The target is a DNA/RNA non-specific endonuclease from Bacillales, or possibly one domain of it, and the binder is a nanobody. Nothing here is measured experimentally: every structure and every effect on binding is a computational prediction.

Target sequence: MSIQPKQGYTYTTDHYGRIVKVEASDLKYGEVKRNQYAQSNSGKPDRLSKDDGGHLIASIFKGSGDIDNLVPMNSQINRSGGKWYQLEQEWLAALRKDPPETVSVSIESIRYEGDSMRPTLFKIKYKIGDRRVKKVSIENKSGG

Starting nanobody: EVQLVESGGGLVQAGGSLRLSCVASGIDIDDYQLAWYRQPPGNERDWVATILPYGTDYADSVKGRFTVSRDNAKNTLYLQMNSLEPEDTATYYCWDFESDIWGQGTLVTVSS

Co-folded model of the target and the binder:
Amino acid sequence: MSIQPKQGYTYTTDHYGRIVKVEASDLKYGEVKRNQYAQSNSGKPDRLSKDDGGHLIASIFKGSGDIDNLVPMNSQINRSGGKWYQLEQEWLAALRKDPPETVSVSIESIRYEGDSMRPTLFKIKYKIGDRRVKKVSIENKSGG
Amino acid sequence: EVQLVESGGGLVQAGGSLRLSCVASGIDIDDYQLAWYRQPPGNERDWVATILPYGTDYADSVKGRFTVSRDNAKNTLYLQMNSLEPEDTATYYCWDFESDIWGQGTLVTVSS
Repeated sequence: MSIQPKQGYTYTTDHYGRIVKVEASDLKYGEVKRNQYAQSNSGKPDRLSKDDGGHLIASIFKGSGDIDNLVPMNSQINRSGGKWYQLEQEWLAALRKDPPETVSVSIESIRYEGDSMRPTLFKIKYKIGDRRVKKVSIENKSGG
Repeated sequence: EVQLVESGGGLVQAGGSLRLSCVASGIDIDDYQLAWYRQPPGNERDWVATILPYGTDYADSVKGRFTVSRDNAKNTLYLQMNSLEPEDTATYYCWDFESDIWGQGTLVTVSS
């Protein structure tokens, strides 16, 4: 298991090189450039036809555009109105406040089946300002 | 246990207005992310609007016409729908992000 800091965020990988945990103790606001090649190639050959190359930490939060921050992610959960999208909108709203609220995020468990490079389940814990800690689970399928 | 109960649906003429309600129990809605979705007949469920402790967000198709709000004293989420179009015909659902609990839905029919 390996811990790799990137853009101030910490990524943990398993012995297959799969991302199993991401920690963003001080989530940032500000976009970095996307890497279309990395997005198109994330999780191959286990990527499904309806997957996006989904950012674990979105680019608007200064998440890396490199393969180490990308997983195959079902497009319904990732795009407008989906469960992953809704999670990111909550963080974005908090960071856009005047003054901004702090946001601490832990994608504390990314689950896989067998030796597949495609996640099946994401478990996320997060805290906004002084509010209570929130925990959510998102399945990597339509409806999440 | 979280429960969400929608009401206020009905038949309305195009250009009209309607306000939907979602009464919550088992959560304190001022501290939660809640949303309205709708399912047009024969179609998949579409996102409409989200209310957060820190703001609101809307699908492009309803911006400027729909307003989401809450009354914390009544533990109730509202969807004010103005300038209704036949394309707004759907069963409208209230949803709690954290528990992943849906209400039973309330039918809105917009006639031309």

Residues are numbered sequentially along each chain, without an antibody numbering scheme. The nanobody lies across a target helix that carries K83, Y85, Q86 and E90, meeting it with all three CDR loops and with framework residues Y37 and W47. CDR1 and CDR3 also reach a positively charged stretch of the target, made up of loop residues R131 and R132 and strand residue K134. Each mutant is compared with the parent sequence, meaning the best design so far, and every substitution is in the nanobody.

In CDR1, D31 forms salt bridges with the target's R131 and R132 and a backbone hydrogen bond to its K134. What does D31→E do?

Result: The predicted effect is strongly negative, and the mutant has no reliable binding pose. Glutamate keeps the charge but is one carbon longer, so the acid group probably has to sit at a particular distance from the backbone.

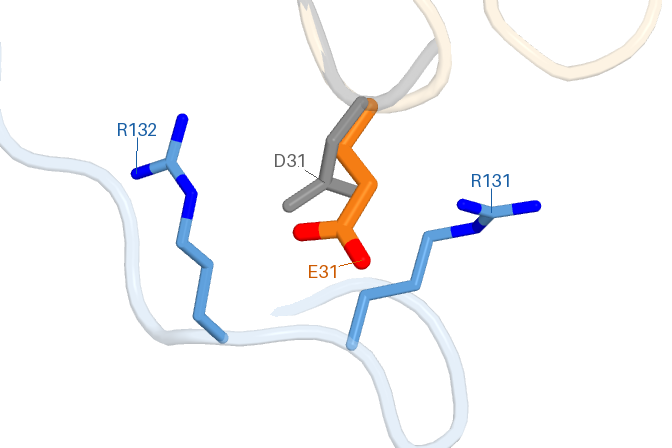
D31→E laid onto the parent's pose near target R131 and R132, with the old side chain gray, the new one orange and target residues blue. Only one of the repeated predictions is pictured each time, with dashes for its possible hydrogen bonds; the description keeps to bonds found in a majority of the models.

Y54, in CDR2, rests against target residues A93, A94, K97, E101 and R131, and hydrogen-bonds to R131. How does Y54→G fare?

Result: It scores below the parent sequence and cannot be placed on the target with confidence. Glycine has no side chain, and in this background the interface may depend on the tyrosine's contacts.

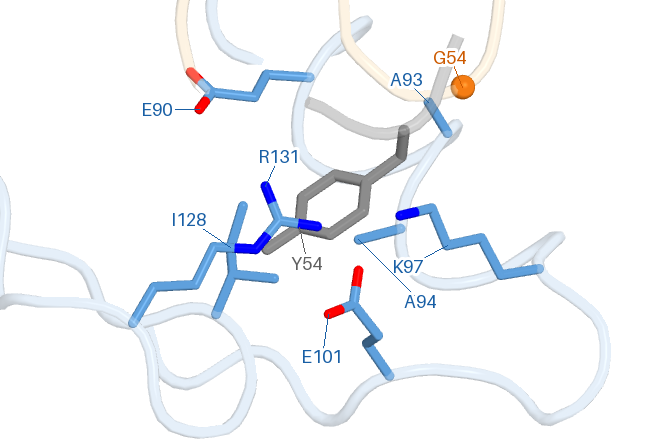
Y54→G with target A93, A94, K97, E101 and R131.

Q33, in CDR1, hydrogen-bonds to the backbone of target Q86 and leans on target E90. What follows from Q33→I?

Result: This substitution is predicted to improve binding and enters the parent sequence. I33 gives up the hydrogen bond but still touches E90. Elsewhere, the nanobody's D31 gains a salt bridge to target K134, while its L52 and P53 now pack against target Q89 and E90, respectively. A compact hydrophobic side chain seems to let the surrounding loops settle more closely onto the helix.

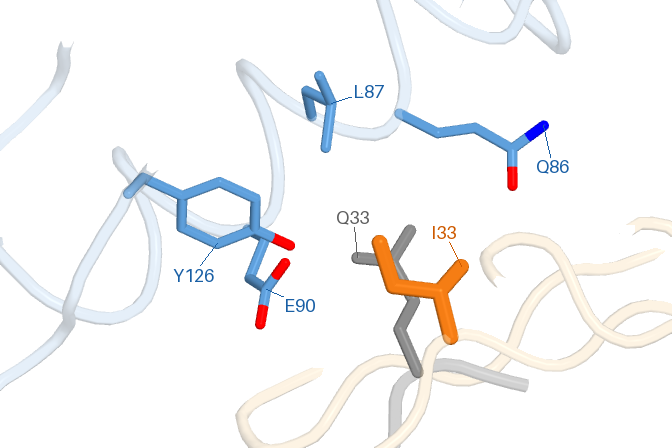
Q33→I with target Q86, L87, E90 and Y126.

In CDR3, E98 makes a salt bridge with target R132. What is the effect of E98→V?

Result: The mutant scores far below the parent sequence, with no dependable pose. Valine is short and uncharged, so it likely leaves the arginine without one of its acidic partners.

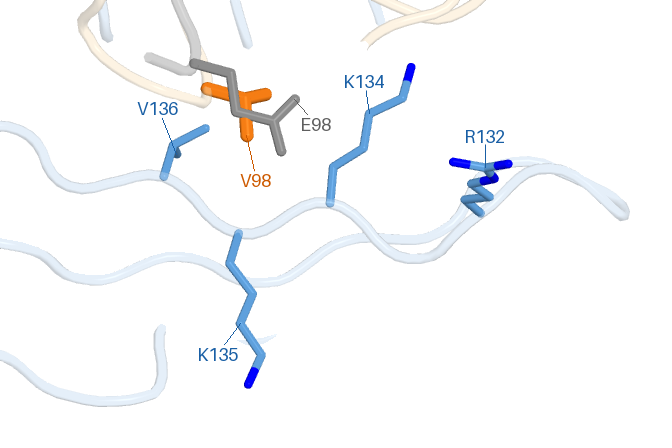
E98→V with target R132, K134, K135 and V136.

D57, in CDR2, only grazes target Y85 and Q89. How does D57→E compare?

Result: Binding is predicted to be impaired. The longer glutamate does pack against Q89, so the contacts do not explain the decline.

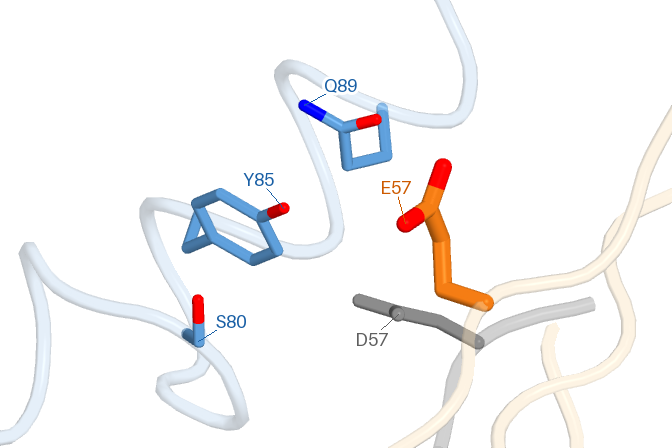
D57→E with target S80, Y85 and Q89.

The nanobody's D31 now pairs with target R131, R132 and K134, and makes backbone hydrogen bonds to R132 and K134. What happens with D31→T?

Result: It is predicted to impair binding severely, and no convincing pose emerges. Threonine is short and polar, but its hydroxyl is presumably a poor replacement for a negative charge among basic side chains.

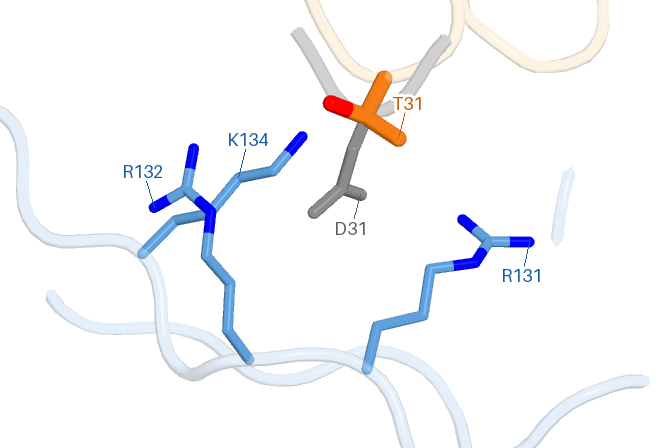
D31→T with target R131, R132 and K134.

Y32, in CDR1, both packs against target R132 and hydrogen-bonds to it. What does Y32→E do?

Result: The predicted effect is negative. E32 forms a salt bridge with R132, but the packing is gone. An aromatic ring can lie against an arginine's flat, charged end, and here that may be worth more than another ion pair.

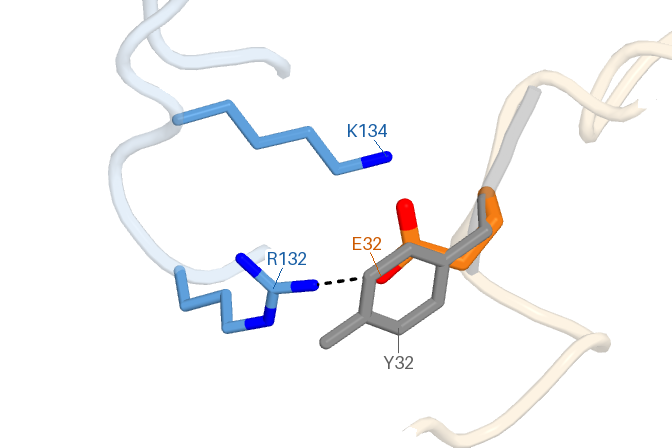
Y32→E with target R132 and K134.

D100, in CDR3, forms a salt bridge with K83 on the target helix. How does D100→L fare?

Result: It scores far below the parent sequence, and its position on the target is uncertain. Leucine cannot balance the lysine's charge, which suggests that this ion pair helps to anchor CDR3.

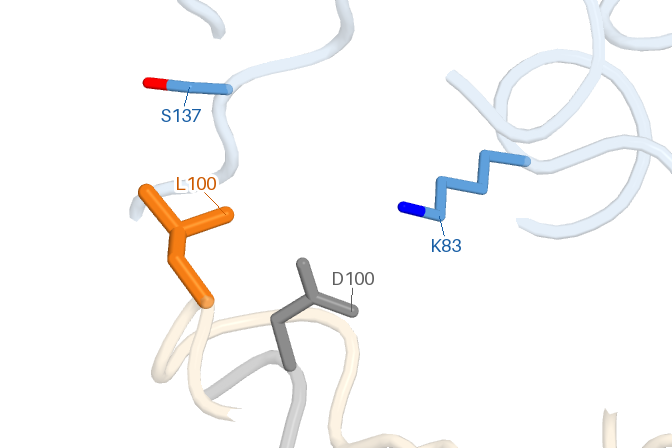
D100→L with target K83 and S137.

With I33 in the parent sequence, the nanobody's Y54 still contacts target A93, A94, K97, E101 and R131. What does Y54→G do in this background?

Result: The predicted effect is about neutral, and the parent sequence is kept. G54 just brushes A93, while the nanobody's D57 picks up a hydrogen bond to target S80. The closer fit that comes with I33 may make the tyrosine less necessary.

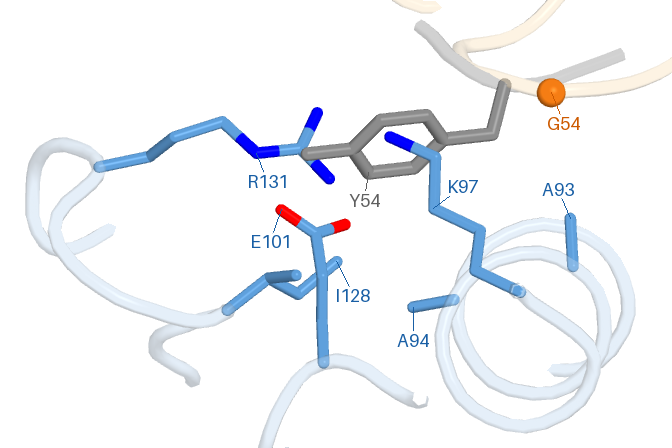
Y54→G with target A93, A94, K97, E101 and R131.

I33, in CDR1, sits against E90 on the target helix. What follows from I33→F?

Result: A large negative effect is predicted, and the model finds no trustworthy pose. Both residues are hydrophobic, so size and shape are the likely problem: the rigid ring may not fit between CDR1 and the helix.

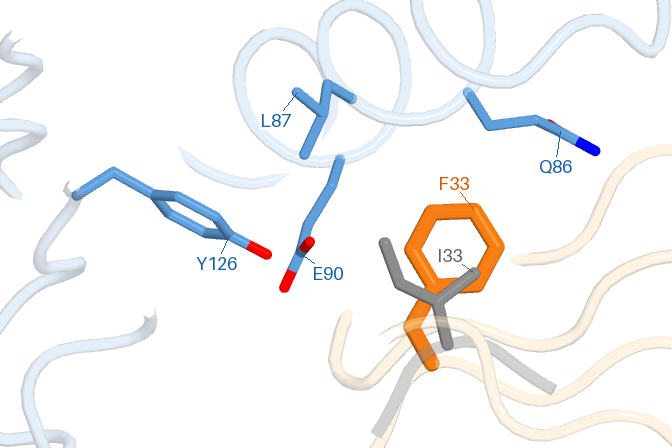
I33→F with target Q86, L87, E90 and Y126.

The nanobody's Y54 spans target A93, A94, K97, E101 and R131, with a hydrogen bond to R131. How does Y54→Q compare?

Result: This mutant scores below the parent sequence. Q54 still touches K97 and R131, but loses the other contacts and the hydrogen bond. Lost contact alone cannot be the explanation, since glycine keeps even less and is neutral in the same background.

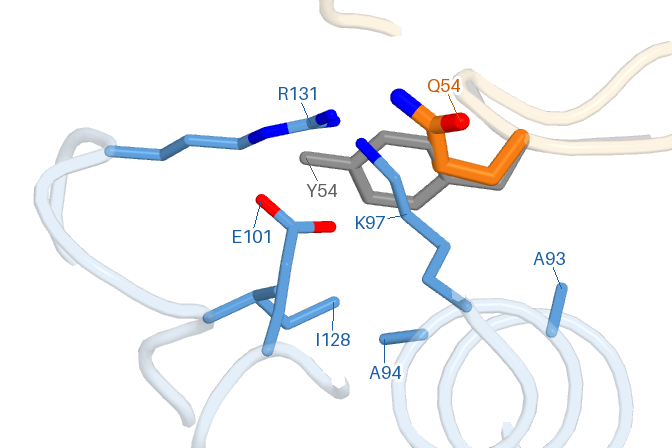
Y54→Q with target A93, A94, K97, E101 and R131.

In CDR1, D31 remains salt-bridged to target R131, R132 and K134. What is the effect of D31→N?

Result: Binding is predicted to be greatly impaired, with no well-defined pose. Asparagine has nearly the shape of aspartate but lacks its charge. Together with the glutamate and threonine mutants, this suggests that the position needs both a negative charge and a short reach.

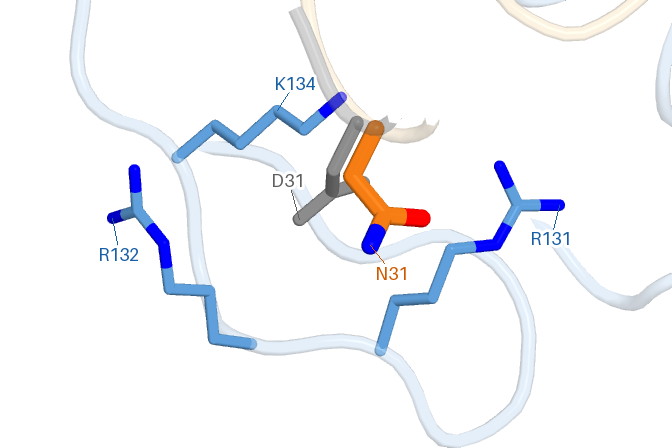
D31→N with target R131, R132 and K134.

The nanobody's Y32 offers target R132 a ring to lie against and a hydrogen bond. What happens with Y32→L?

Result: The predicted effect is strongly negative, and the complex cannot be modelled with confidence. Leucine has neither an aromatic face nor a polar group, so hydrophobic bulk alone appears insufficient beside this arginine.

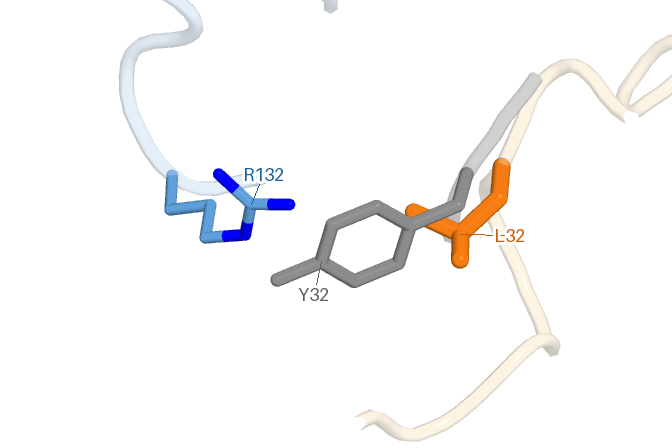
Y32→L with target R132.

F97, in CDR3, packs against K83 and L87 on the target helix and against the target's V136 and I138. What does F97→L do?

Result: The mutant scores above the parent sequence and replaces it. L97 keeps K83, L87 and V136, loses I138 and adds Q86. The nanobody's I33 also reaches target Q86, and its E98 packs against target K134. The smaller, more flexible side chain probably preserves the hydrophobic contact while letting its neighbours draw closer.

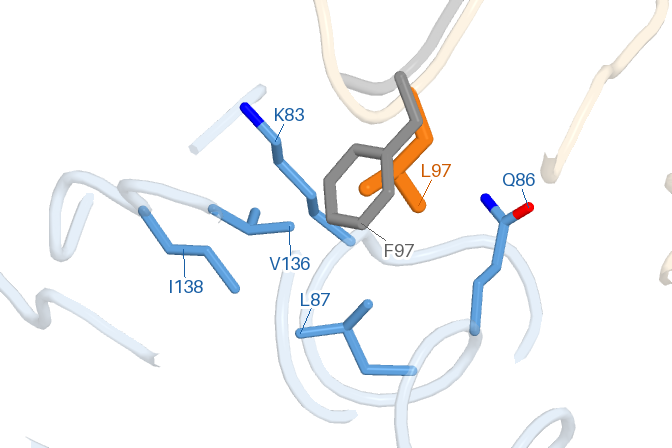
F97→L with target K83, Q86, L87, V136 and I138.

In the present parent sequence, D57 of CDR2 makes only glancing contact with target Y85. How does D57→P fare?

Result: It is predicted to impair binding. P57 scarcely reaches target Q89, and contacts vanish elsewhere: nanobody D31 loses its salt bridge to target K134, I33 leaves target Q86, and P53 leaves target E90. Proline restricts the backbone and may shift how the whole binding face sits.

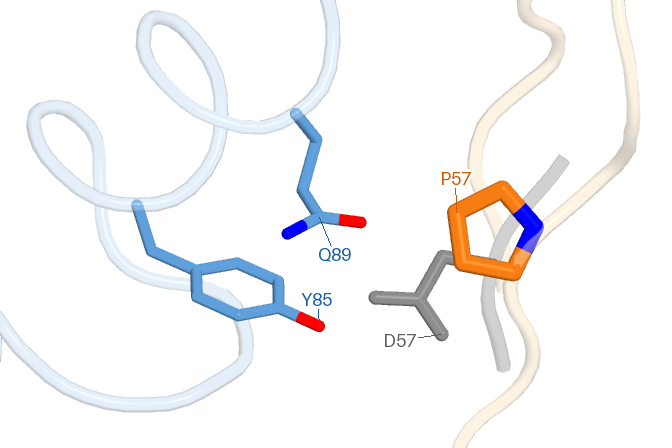
D57→P with target Y85 and Q89.

Y32, in CDR1, still lies against target R132 and hydrogen-bonds to it. What follows from Y32→Q?

Result: Q32 scores below the parent sequence. It keeps a hydrogen bond to R132 but not the packing. Glutamate and glutamine both retain a polar link and cost less than leucine does, which suggests that the polar contact and the ring each contribute.

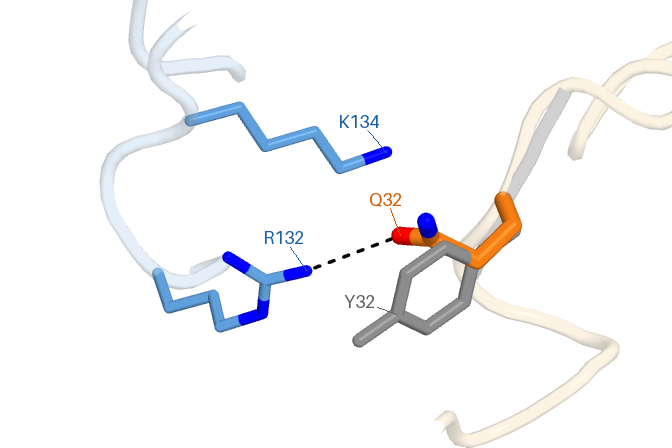
Y32→Q with target R132 and K134.

The parent sequence now carries I33 and L97, and its Y54 packs against target A93, A94, K97 and R131 while hydrogen-bonding to E101 and R131. What does Y54→G do here?

Result: The predicted effect is positive, and G54 is carried forward. Glycine has only a faint contact with A93, so the contacts do not account for the gain. One possibility is that, once I33 and L97 seat the nanobody on the helix, a flexible CDR2 serves better than a bulky side chain at the edge.

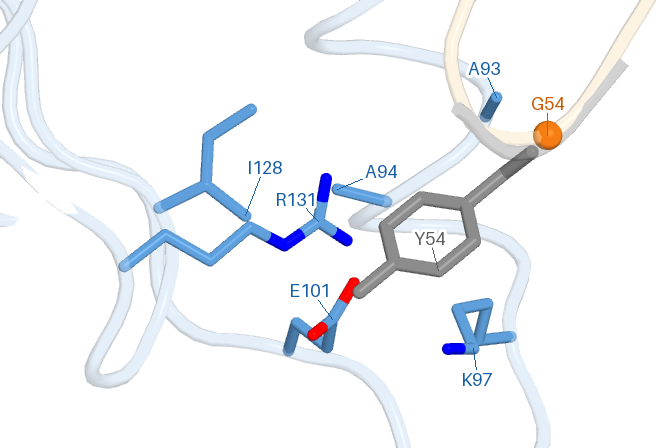
Y54→G with target A93, A94, K97, E101 and R131.

E98, in CDR3, forms a salt bridge with target R132 and rests against target K134. How does E98→F compare?

Result: The mutant scores below the parent sequence, which stays unchanged. F98 packs against target Y126, K134 and V136, but the salt bridge is lost. The ring finds a surface to cover, yet this apparently does not repay the missing charge, which valine also lacks.

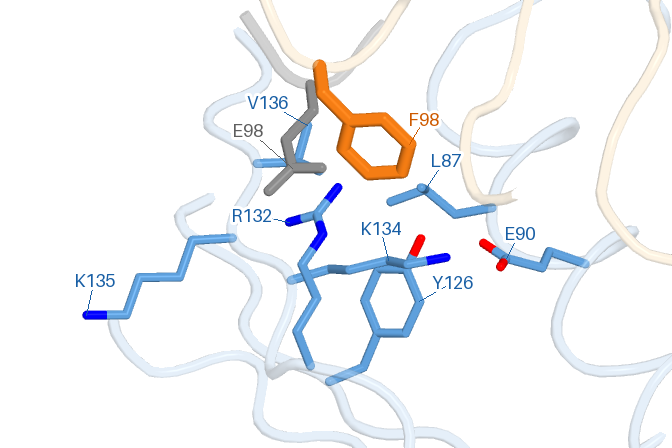
E98→F with target Y126, R132, K134 and V136.

The best design overall carries Q33→I + Y54→G + F97→L. It scores far above the starting nanobody, and its interface is predicted with confidence.

Final nanobody: EVQLVESGGGLVQAGGSLRLSCVASGIDIDDYILAWYRQPPGNERDWVATILPGGTDYADSVKGRFTVSRDNAKNTLYLQMNSLEPEDTATYYCWDLESDIWGQGTLVTVSS

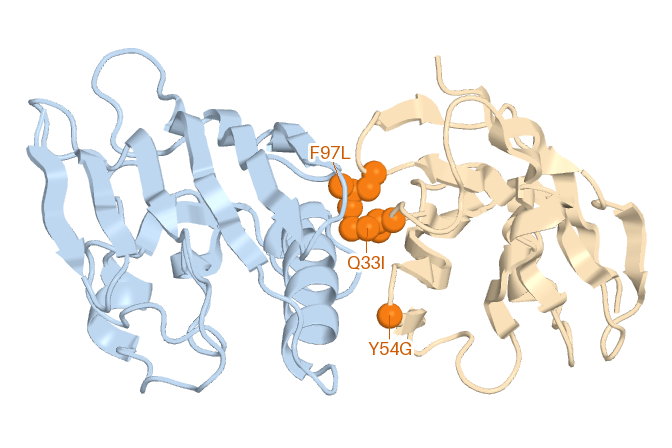
The final complex, with the target pale blue, the nanobody pale orange and the side chains that differ from the start shown as orange spheres.

The predictions favor a binder that meets this target's basic residues with well-placed acids. That means aspartate at nanobody position 31 for target R132 and K134, glutamate at 98 for R132, and aspartate at 100 for K83. Tyrosine is preferred at 32, where it provides both a ring and a hydrogen bond for R132. Removing any of these acids, lengthening the one at 31 or replacing this tyrosine is disfavored in every form tested.

Against the target helix, the predictions favor medium-sized aliphatic side chains over phenylalanine: isoleucine at nanobody position 33 for target Q86, L87 and E90, and leucine at 97 for target K83, Q86 and nearby V136. The nanobody's Y37, W47, T50, L52, P53 and W95 complete the interface, though no mutant tests them. At the edge, position 57 does better as aspartate than as glutamate or proline. At position 54, glutamine is disfavored, and glycine is favored only once I33 and L97 are both in place.